The target is a response regulator from Methanoregula.

Target sequence: MEDSMISALVVDPDPAMGSYISDICEKTGSFKVHTAESGEAALVWLFTNDVDVIVSGSRMPEMTGVELLRSLREQNLQIPFIFFTEEDSSALKNEAYINDAYGFITRRGTEKKPFLDLMRLMYWAAGYNDRMD

Starting antibody Fv, numbered sequentially along each chain: VH: EVQLQESGPSLVKPSQTLSLTCSVTGDSIFPPAWSWIRKFPGNKLEYMGYIAFDGTTDYHPSLKSRISITRDTSKNQHYLQLSSVTTEDTATYYCANANGYYWGEGTLVTVSA VL: DIVLTQSPATLSVTPGDSVSLSCRASQSVSDSLHWYQQKSHESPRLLIKYASTRLSGIPSRFSGSGSGTDFTLSINSVETEDFGMYFCQQSSSDTITFGGGTKLEIK

Co-folded model of the target and the binder:
């Protein structure tokens, strides 16, 4: 059986949120999700692993989501990067898109629509990334 | 290679709506956010706003009541509309990637009676 | 809005001179300060991101420094193709703004 699933990295300091996103995505049968609880852990894992898409929070201790994104782009890693965060500021969105974020989704707790929007964007991002290969 | 080109009328009368098109060609490495920037006489630059891949927009506060940035992804085009123009809107208008790497050639729009 | 004040307004130099261009912000922008070059009849070209990160393809004679409110673009040994306008831009606040520019011209 060929592994055609979309590989995703979910970065969120709250392990419950990381697990929740992972469970929702994997329930579709289309995603294989790895979770990281920090930007540093994400960078370490990406040193030896490839993913089709990264989903990240914005507020994280030590290394923010924007700092993680900047670090990836400085290494010429153009992996589609989606912010999934409760923050909704123009300054944050400006920094996201200046660094080639693929998308920015504002969530309110566990309201369903943002999670559906997230999965839709992850599907599209994975197709975009595959075309570059 | 991504290439951007602005198009639209070069002369607009006061109180009318300025409408410009940005056409994107070349390799579509990313579905990036697309921005509009203008340069006034006297070399002053103003960031007008952007539209993201998912249709999300963000606009300069001074323009929010008059500006609309839209897109048609099937045509690889995005559009600027600026309503109720005055002579103070005379400028060279650029479209660009939000990351600042790719710019159009710019188009001068003069607002004059 | 964050005001970016660039000085000098005009800098007249001979090719081979080394120069520094200043950008001061009305409040801290941390390192979210970027430098553009615009030659006559051309579009702006991004040179430096985040105060000091030179983009690929930008000559090593260009360098940037600073943080907070005071930033400098340095050009070591100016070449004839370097003449034109230089703008700083900040992305720290909700409203992106540009400085007024420095014109680098031949003496």
């Amino acid at each position: 059986m060929e592994d055609s699933m979309i590989s995703a990295l979910v970065v969120d300091p709250d392990p419950a949120m990381g697990s929740y996103i992972s469970d929702i995505c994997e329930k579709t049968g289309s995603f294989k999700v790895h979770t990281a609880e920090s930007g540093e852990a994400a960078l370490v894992w990406l040193f030896t692993n490839d993913v089709d898409v990264i989903v990240s929070g914005s507020r994280m201790p030590e290394m923010t989501g924007v700092e993680l994104l900047r670090s990836l782009r400085e290494q010429n890693l153009q992996i589609p990067f989606i912010f999934f965060t409760e923050e909704d500021s123009s300054a944050l969105k400006n920094e996201a898109y200046i660094n080639d974020a693929y998308g920015f989704i504002t969530r309110r707790g566990t309201e369903k629509k943002p999670f559906l929007d997230l999965m839709r964007l992850m599907y599209w991002a994975a197709g975009y990334n595959d075309r570059m290969d | 290679e991504v290439q951007l080109q602005e198009s639209g009328p070069s002369l607009v009368k006061p109180s009318q709506t300025l409408s410009l098109t940005c056409s994107v060609t070349g390799d579509s490495i990313f579905p990036p956010a697309w921005s509009w920037i203008r340069k006034f006489p006297g070399n002053k630059l103003e960031y007008m706003g952007y539209i993201a891949f998912d249709g999300t927009t963000d606009y300069h506060p001074s323009l929010k009541s008059r500006i609309s940035i839209t897109r048609d992804t099937s045509k690889n085009q995005h559009y600027l509309q600026l309503s109720s123009v005055t002579t103070e809107d005379t400028a060279t208008y650029y479209c660009a990637n939000a990351n600042g790497y790719y710019w159009g050639e710019g188009t001068l729009v003069t607002v004059s009676a | 809005d964050i005001v970016l004040t660039q000085s000098p307004a005009t800098l007249s130099v001979t090719p081979g001179d080394s120069v520094s261009l200043s950008c001061r912000a009305s409040q801290s922008v941390s390192d979210s300060l970027h430098w553009y070059q615009q030659k006559s009849h051309e579009s702006p070209r991004l040179l430096i991101k985040y105060a000091s990160t030179r983009l690929s393809g930008i000559p090593s004679r260009f360098s940037g420094s600073g943080s907070g409110t005071d930033f400098t673009l340095s050009i070591n040994s100016v070449e004839t193709e370097d003449f034109g306008m230089y703008f700083c831009q900040q992305s720290s606040s909700d409203t992106i703004t540009f400085g007024g520019g420095t014109k680098l011209e031949i003496k």

Nothing here is measured: all structures and effects on binding are a model's predictions.

Round 1 puts phenylalanine in place of heavy-chain Tyr50, glycine in place of heavy-chain Ala52 and serine in place of heavy-chain Phe53. This variant is predicted to bind worse than the starting design, which remains the current lead. The Phe53 ring rests against the target's Tyr102, Leu121 and Trp124; serine trades that for hydrogen bonds to target Tyr97 and the Phe104 backbone. Phe50 still meets target Tyr97, but Gly52 hardly does, and light-chain backbone bonds to target Asn94 disappear.

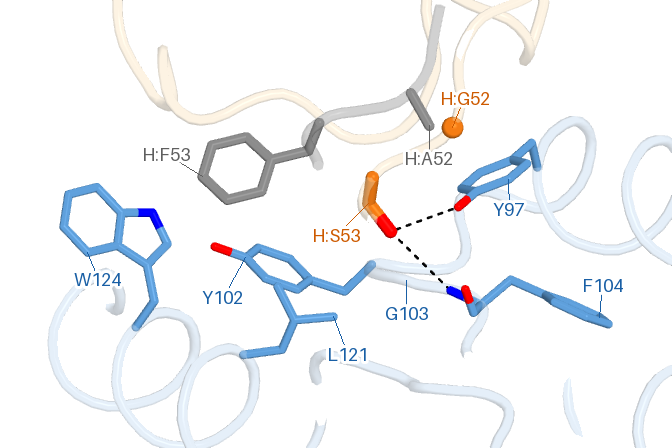
Heavy-chain Ser53 and Gly52 near target Tyr97, Tyr102 and Phe104, with old side chains gray, new ones orange and target residues blue. These views use one predicted model apiece and draw its polar contacts as dashes; the discussion ignores those that don't recur across predictions.

Round 2 tries leucine in place of heavy-chain Phe30 and tyrosine in place of heavy-chain Asn99. The bottom line is much poorer predicted binding. In the current lead, Phe30 lies against target Tyr128, while Asn99 touches target Ile98 and hydrogen-bonds to Asp100. A bulky ring may not fit where that small amide sits, but the variant cannot be placed reliably enough to tell.

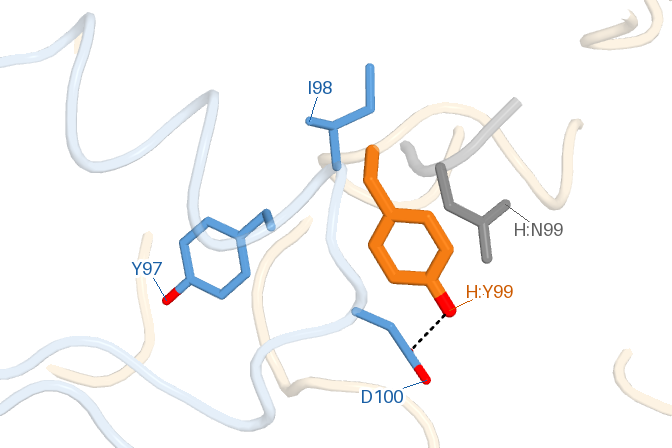
Tyrosine in place of heavy-chain Asn99, with target Tyr97, Ile98 and Asp100.

Round 3 brings isoleucine in place of heavy-chain Phe30 and threonine in place of light-chain Ser92. Predicted affinity falls sharply relative to the current lead. Ile30 loses the contact with target Tyr128, while Thr92, like serine, only grazes target Ala91 and Glu95. The antibody shifts, bringing heavy-chain Pro32 onto target Tyr102, Leu121 and Trp124 but drawing heavy-chain Tyr50 and Ala52 off target Tyr97, apparently a poor exchange.

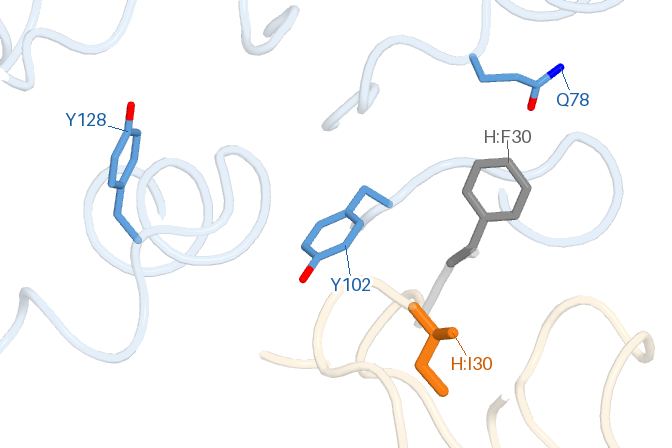
Isoleucine in place of heavy-chain Phe30, with target Gln78, Tyr102 and Tyr128.

Round 4 has methionine in place of heavy-chain Ser28, tyrosine in place of heavy-chain Ala52 and arginine in place of light-chain Asp94. The modelled interface binds far worse. No dependable arrangement emerges, so only the old contacts offer clues. Ser28 is peripheral, but Ala52 sits against target Tyr97, and Asp94 nestles by target Ser90 while hydrogen-bonding to the Ala91 backbone. Much larger side chains could crowd either spot.

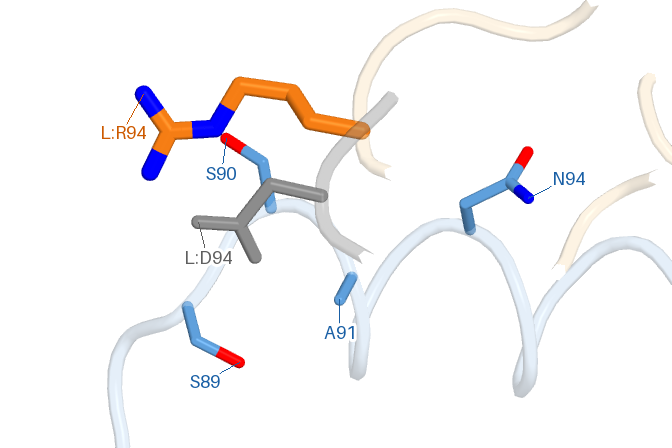
Arginine in place of light-chain Asp94, with target Ser90, Ala91 and Asn94.

Round 5 tests methionine in place of heavy-chain Phe30 and tryptophan in place of light-chain Asp94. The result is much poorer computed binding, with no trustworthy structure for the complex. Aspartate can accept a hydrogen bond from the backbone of target Ala91, near the start of a helix, where negative charge is generally welcome. Tryptophan's side chain cannot, though the methionine may also contribute to the loss.

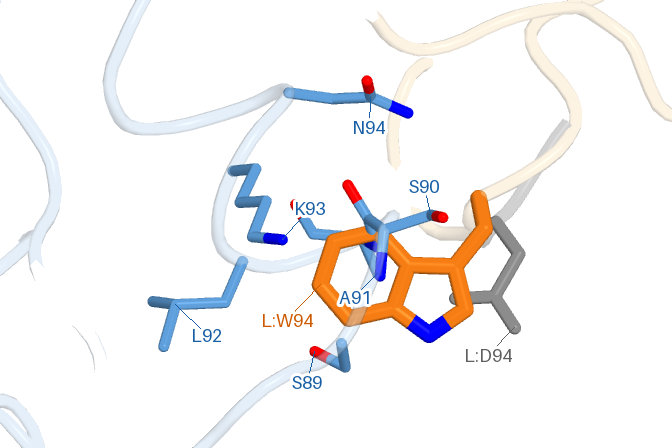
Tryptophan in place of light-chain Asp94, overlaid on the earlier design's pose, with target Ser90, Ala91 and Asn94.

Round 6 combines phenylalanine in place of heavy-chain Ser28, leucine in place of heavy-chain Phe53 and leucine in place of light-chain Tyr50. Expected affinity drops steeply. Light-chain Tyr50 lies against target Arg70 and hydrogen-bonds to Glu95 and Asn99; leucine, lacking both ring and hydroxyl, only skims that area. Leu53 keeps target Leu121 and Trp124, while Phe28 finds no lasting partner. The antibody also moves, breaking the bond from light-chain Ser32 to target Glu95.

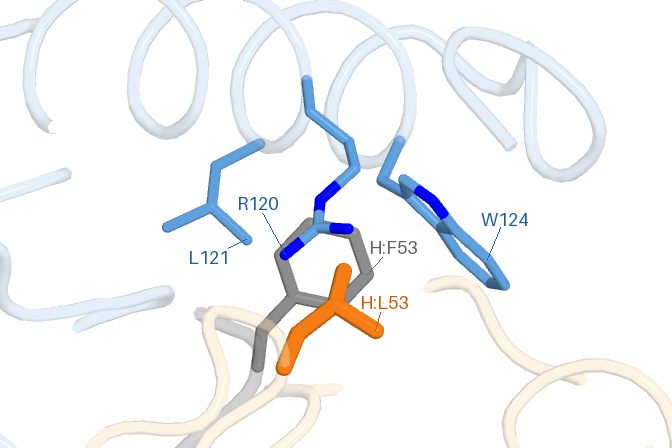
Leucine in place of heavy-chain Phe53, with the old binder overlaid on the new pose, beside target Arg120, Leu121 and Trp124.

Round 7 changes the light chain, with tyrosine in place of Asp31, arginine in place of framework Lys49 and glutamine in place of Ser91. This variant is predicted to bind far worse. Its placement is uncertain, but in the current lead Asp31 forms a salt bridge with target Arg70, and Ser91 hydrogen-bonds to target Glu95. Removing the charge and lengthening the short donor plausibly upsets both pairings.

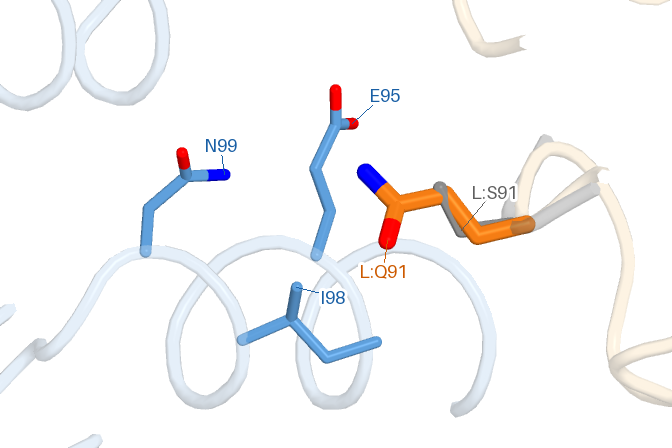
Glutamine in place of light-chain Ser91, with target Glu95, Ile98 and Asn99.

Round 8 introduces asparagine in place of heavy-chain Tyr50, asparagine in place of light-chain Ser32 and aspartate in place of light-chain Ser92. The upshot is poorer predicted binding. Asn50 gives up the aromatic contact with target Tyr97, Asn32 loses the hydrogen bond to target Glu95, and Asp92 stays marginal. The antibody settles differently, and new bonds, including heavy-chain Thr56 to target Lys93, seem not to compensate.

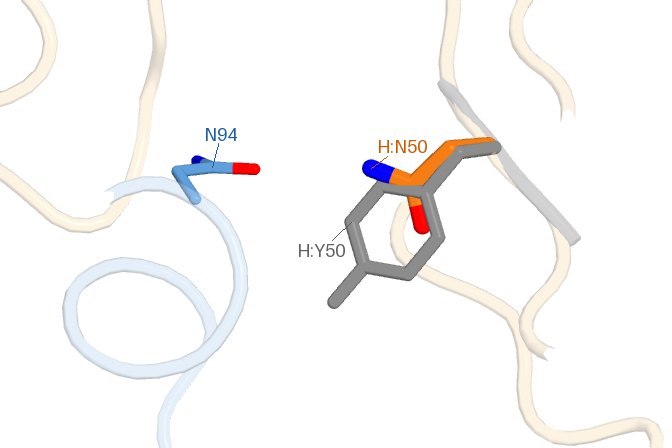
Asparagine in place of heavy-chain Tyr50, with the old binder overlaid on the new pose, beside target Asn94.

Round 9 uses proline in place of heavy-chain Ser28, lysine in place of heavy-chain Tyr50 and glutamate in place of light-chain Thr53. Modelled affinity falls far below the current lead's, and the complex has no convincing geometry. Of the replaced residues, only Tyr50 makes substantial contact, against target Tyr97. Lysine would remove that ring and might bring positive charge near target Lys93, though its effect is not isolated.

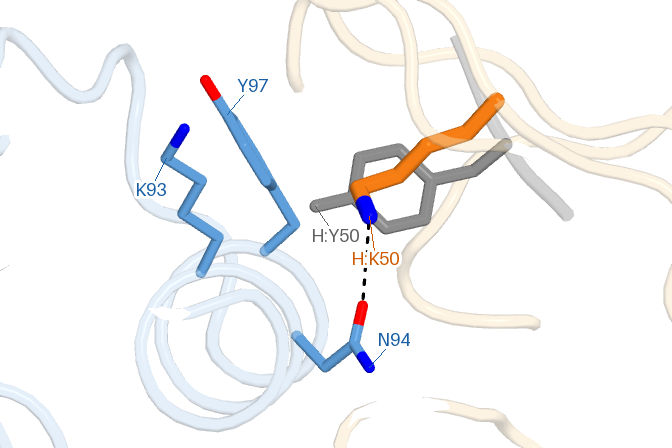
Lysine in place of heavy-chain Tyr50, with target Lys93, Asn94 and Tyr97.

Round 10 alters the first heavy-chain binding loop, with asparagine in place of Phe30 and arginine in place of Pro31. The variant is predicted to bind about as well as the current lead, and is not kept. Asn30 lets go of target Tyr128, while Arg31 forms a salt bridge with target Asp100. The loss and gain may cancel, or neither may matter much.

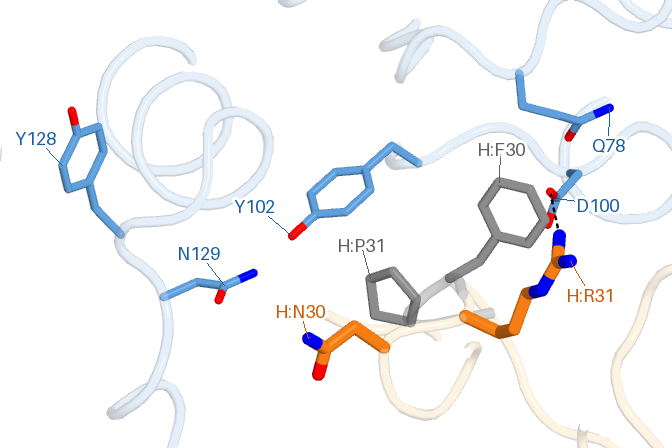
Heavy-chain Asn30 and Arg31 in place of phenylalanine and proline, with target Asp100 and Tyr128.

Round 11 sets proline in place of heavy-chain Ser28, alanine in place of heavy-chain Asp54 and leucine in place of light-chain Asp31. The net effect is poorer computed binding. Both heavy-chain positions have little contact before or after. The clearest change is that uncharged Leu31 abandons the salt bridge to target Arg70, a likely but unproven cause.

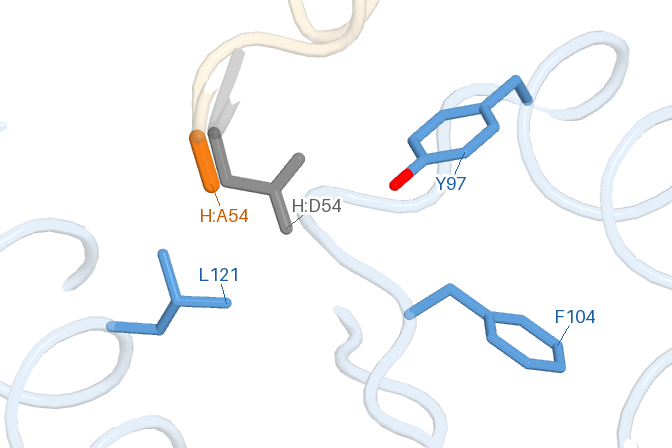
Alanine in place of heavy-chain Asp54, with target Tyr97, Phe104 and Leu121.

Round 12 pairs arginine in place of heavy-chain Pro31 with proline in place of heavy-chain Phe53. Predicted affinity rises, and this variant becomes the current lead. Compact Pro53 leans on target Tyr97 instead of Tyr102, Leu121 and Trp124. Heavy-chain Tyr50 gains a hydrogen bond to target Asn94, although heavy-chain Ala98 leaves target Tyr97. Arg31 merely brushes target Asp130 this time, so a better fit around Pro53 is the likelier explanation, but neither mutation is tested alone.

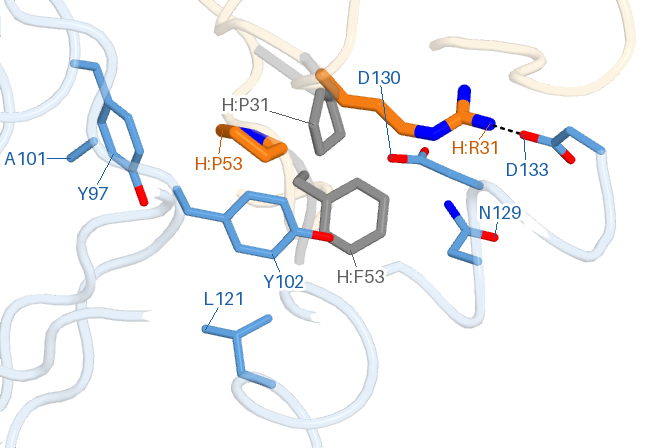
Heavy-chain Pro53 and Arg31 in place of phenylalanine and proline, with target Tyr97, Tyr102 and Asp130.

Round 13 tries asparagine in place of heavy-chain Arg31 and lysine in place of both light-chain Ser91 and Asp94. The modelled interface binds far worse than the current lead's. The new contacts cannot be established. Although lysine might seem a good partner for target Glu95, Ser91 already bonds to it, and Asp94 fits closely by target Ser90 and Ala91. Long, positive side chains may suit neither site.

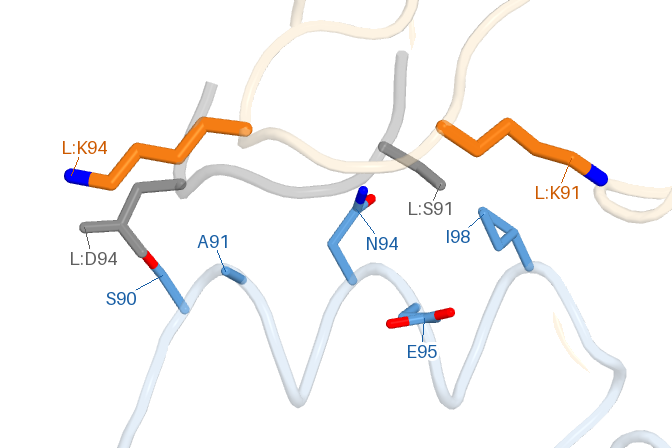
Lysines in place of light-chain Ser91 and Asp94, with target Ser90, Ala91, Asn94 and Glu95.

Round 14 puts leucine in place of heavy-chain Tyr50 and tyrosine in place of light-chain Ser93. The bottom line is poorer predicted binding. Leu50 still touches target Tyr97, and heavy-chain Ala98 returns to that ring, but both mutated positions lose their hydrogen bonds to target Asn94. This suggests that nonpolar contact alone does not replace those bonds.

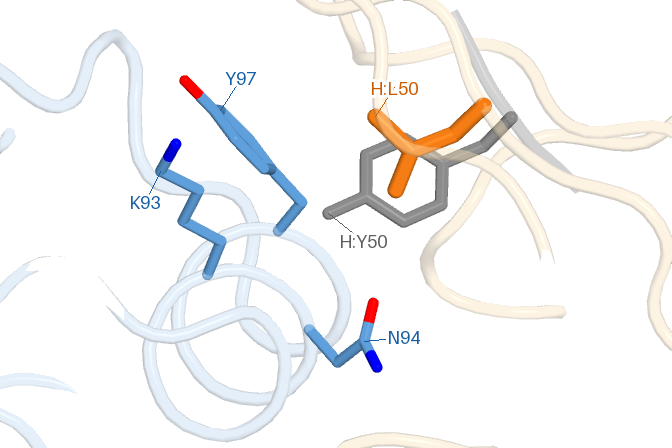
Leucine in place of heavy-chain Tyr50, with target Lys93, Asn94 and Tyr97.

Round 15 brings arginine in place of heavy-chain Ile29, valine in place of heavy-chain Phe30 and arginine in place of light-chain Tyr50. Computed affinity falls sharply. Arg29 stays peripheral, and Val30 keeps the current lead's contact with target Gln78. Arg50 forms a salt bridge with target Glu74, but sits beside the like-charged Arg70 and forfeits tyrosine's bonds to Glu95 and Asn99. Light-chain Ser32 and Ser91 also release target Glu95, and this unravelling probably outweighs the gains.

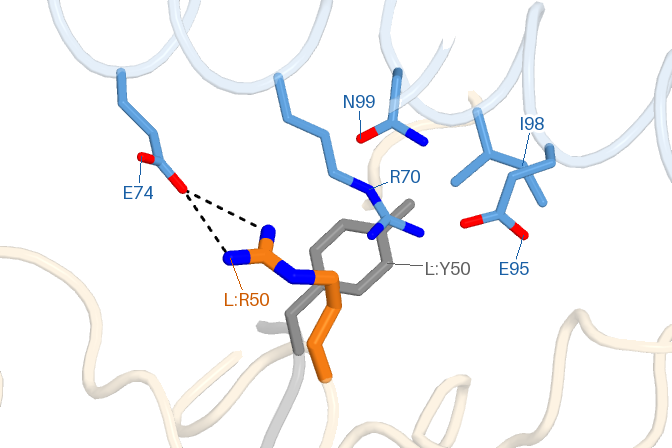
Arginine in place of light-chain Tyr50, with target Arg70, Glu74, Glu95 and Asn99.

Round 16 has glycine in place of heavy-chain Ala52, asparagine in place of heavy-chain Thr56 and glycine in place of light-chain Ser93. This variant is predicted to bind better, and becomes the current lead. Where threonine has no stable partner, the Asn56 amide hydrogen-bonds to target Tyr97 and the Phe104 backbone. Gly52 scarcely meets Tyr97 but may let its loop approach, since heavy-chain Asp54 now engages that tyrosine and heavy-chain Pro53 reaches target Tyr102. Gly93 preserves the backbone bond to target Asn94. The separate contributions are unknown.

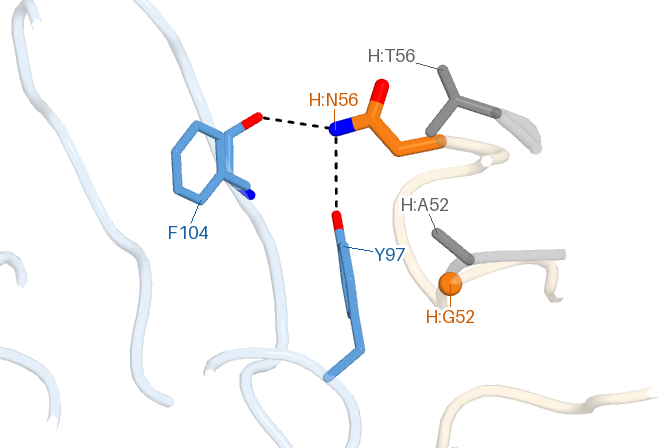
Heavy-chain Asn56 and Gly52 in place of threonine and alanine, with target Tyr97 and Phe104.

The best design overall carries heavy-chain Arg31, Gly52, Pro53 and Asn56, plus light-chain Gly93. Its interface is confidently modelled, and it is predicted to bind far better than the start.

Final sequence: VH: EVQLQESGPSLVKPSQTLSLTCSVTGDSIFRPAWSWIRKFPGNKLEYMGYIGPDGNTDYHPSLKSRISITRDTSKNQHYLQLSSVTTEDTATYYCANANGYYWGEGTLVTVSA VL: DIVLTQSPATLSVTPGDSVSLSCRASQSVSDSLHWYQQKSHESPRLLIKYASTRLSGIPSRFSGSGSGTDFTLSINSVETEDFGMYFCQQSSGDTITFGGGTKLEIK

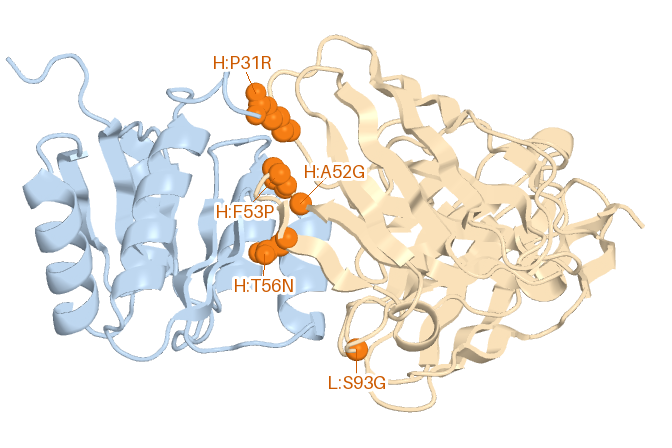
The whole final complex, with the target pale blue, the binder pale orange and side chains that differ from the start as orange spheres.

The predictions favor a binder that meets the target's helical face with well-matched polar groups. On the light chain, that means Asp31 opposite target Arg70, small donors at Ser32 and Ser91 for target Glu95, and the ring and hydroxyl of Tyr50 across target Arg70, Glu95 and Asn99. Short, acidic light-chain Asp94 suits target Ser90 and Ala91, while its loop's backbone holds target Asn94.

On the heavy chain, they favor surrounding target Tyr97: tyrosine at 50, which also bonds to target Asn94, compact glycine and proline at 52 and 53, and polar Asp54 and Asn56 reaching the target's Phe104 backbone. Heavy-chain Asp58 and Asn99 add bonds to target Ser90 and Asp100, respectively. Context matters, since heavy-chain Gly52 appears in both a losing and a winning combination.

With the caution that mutations always come in groups here, the predictions argue against replacing either chain's Tyr50, removing the charge of light-chain Asp31, or putting bulky or positive side chains at light-chain positions 91 and 94.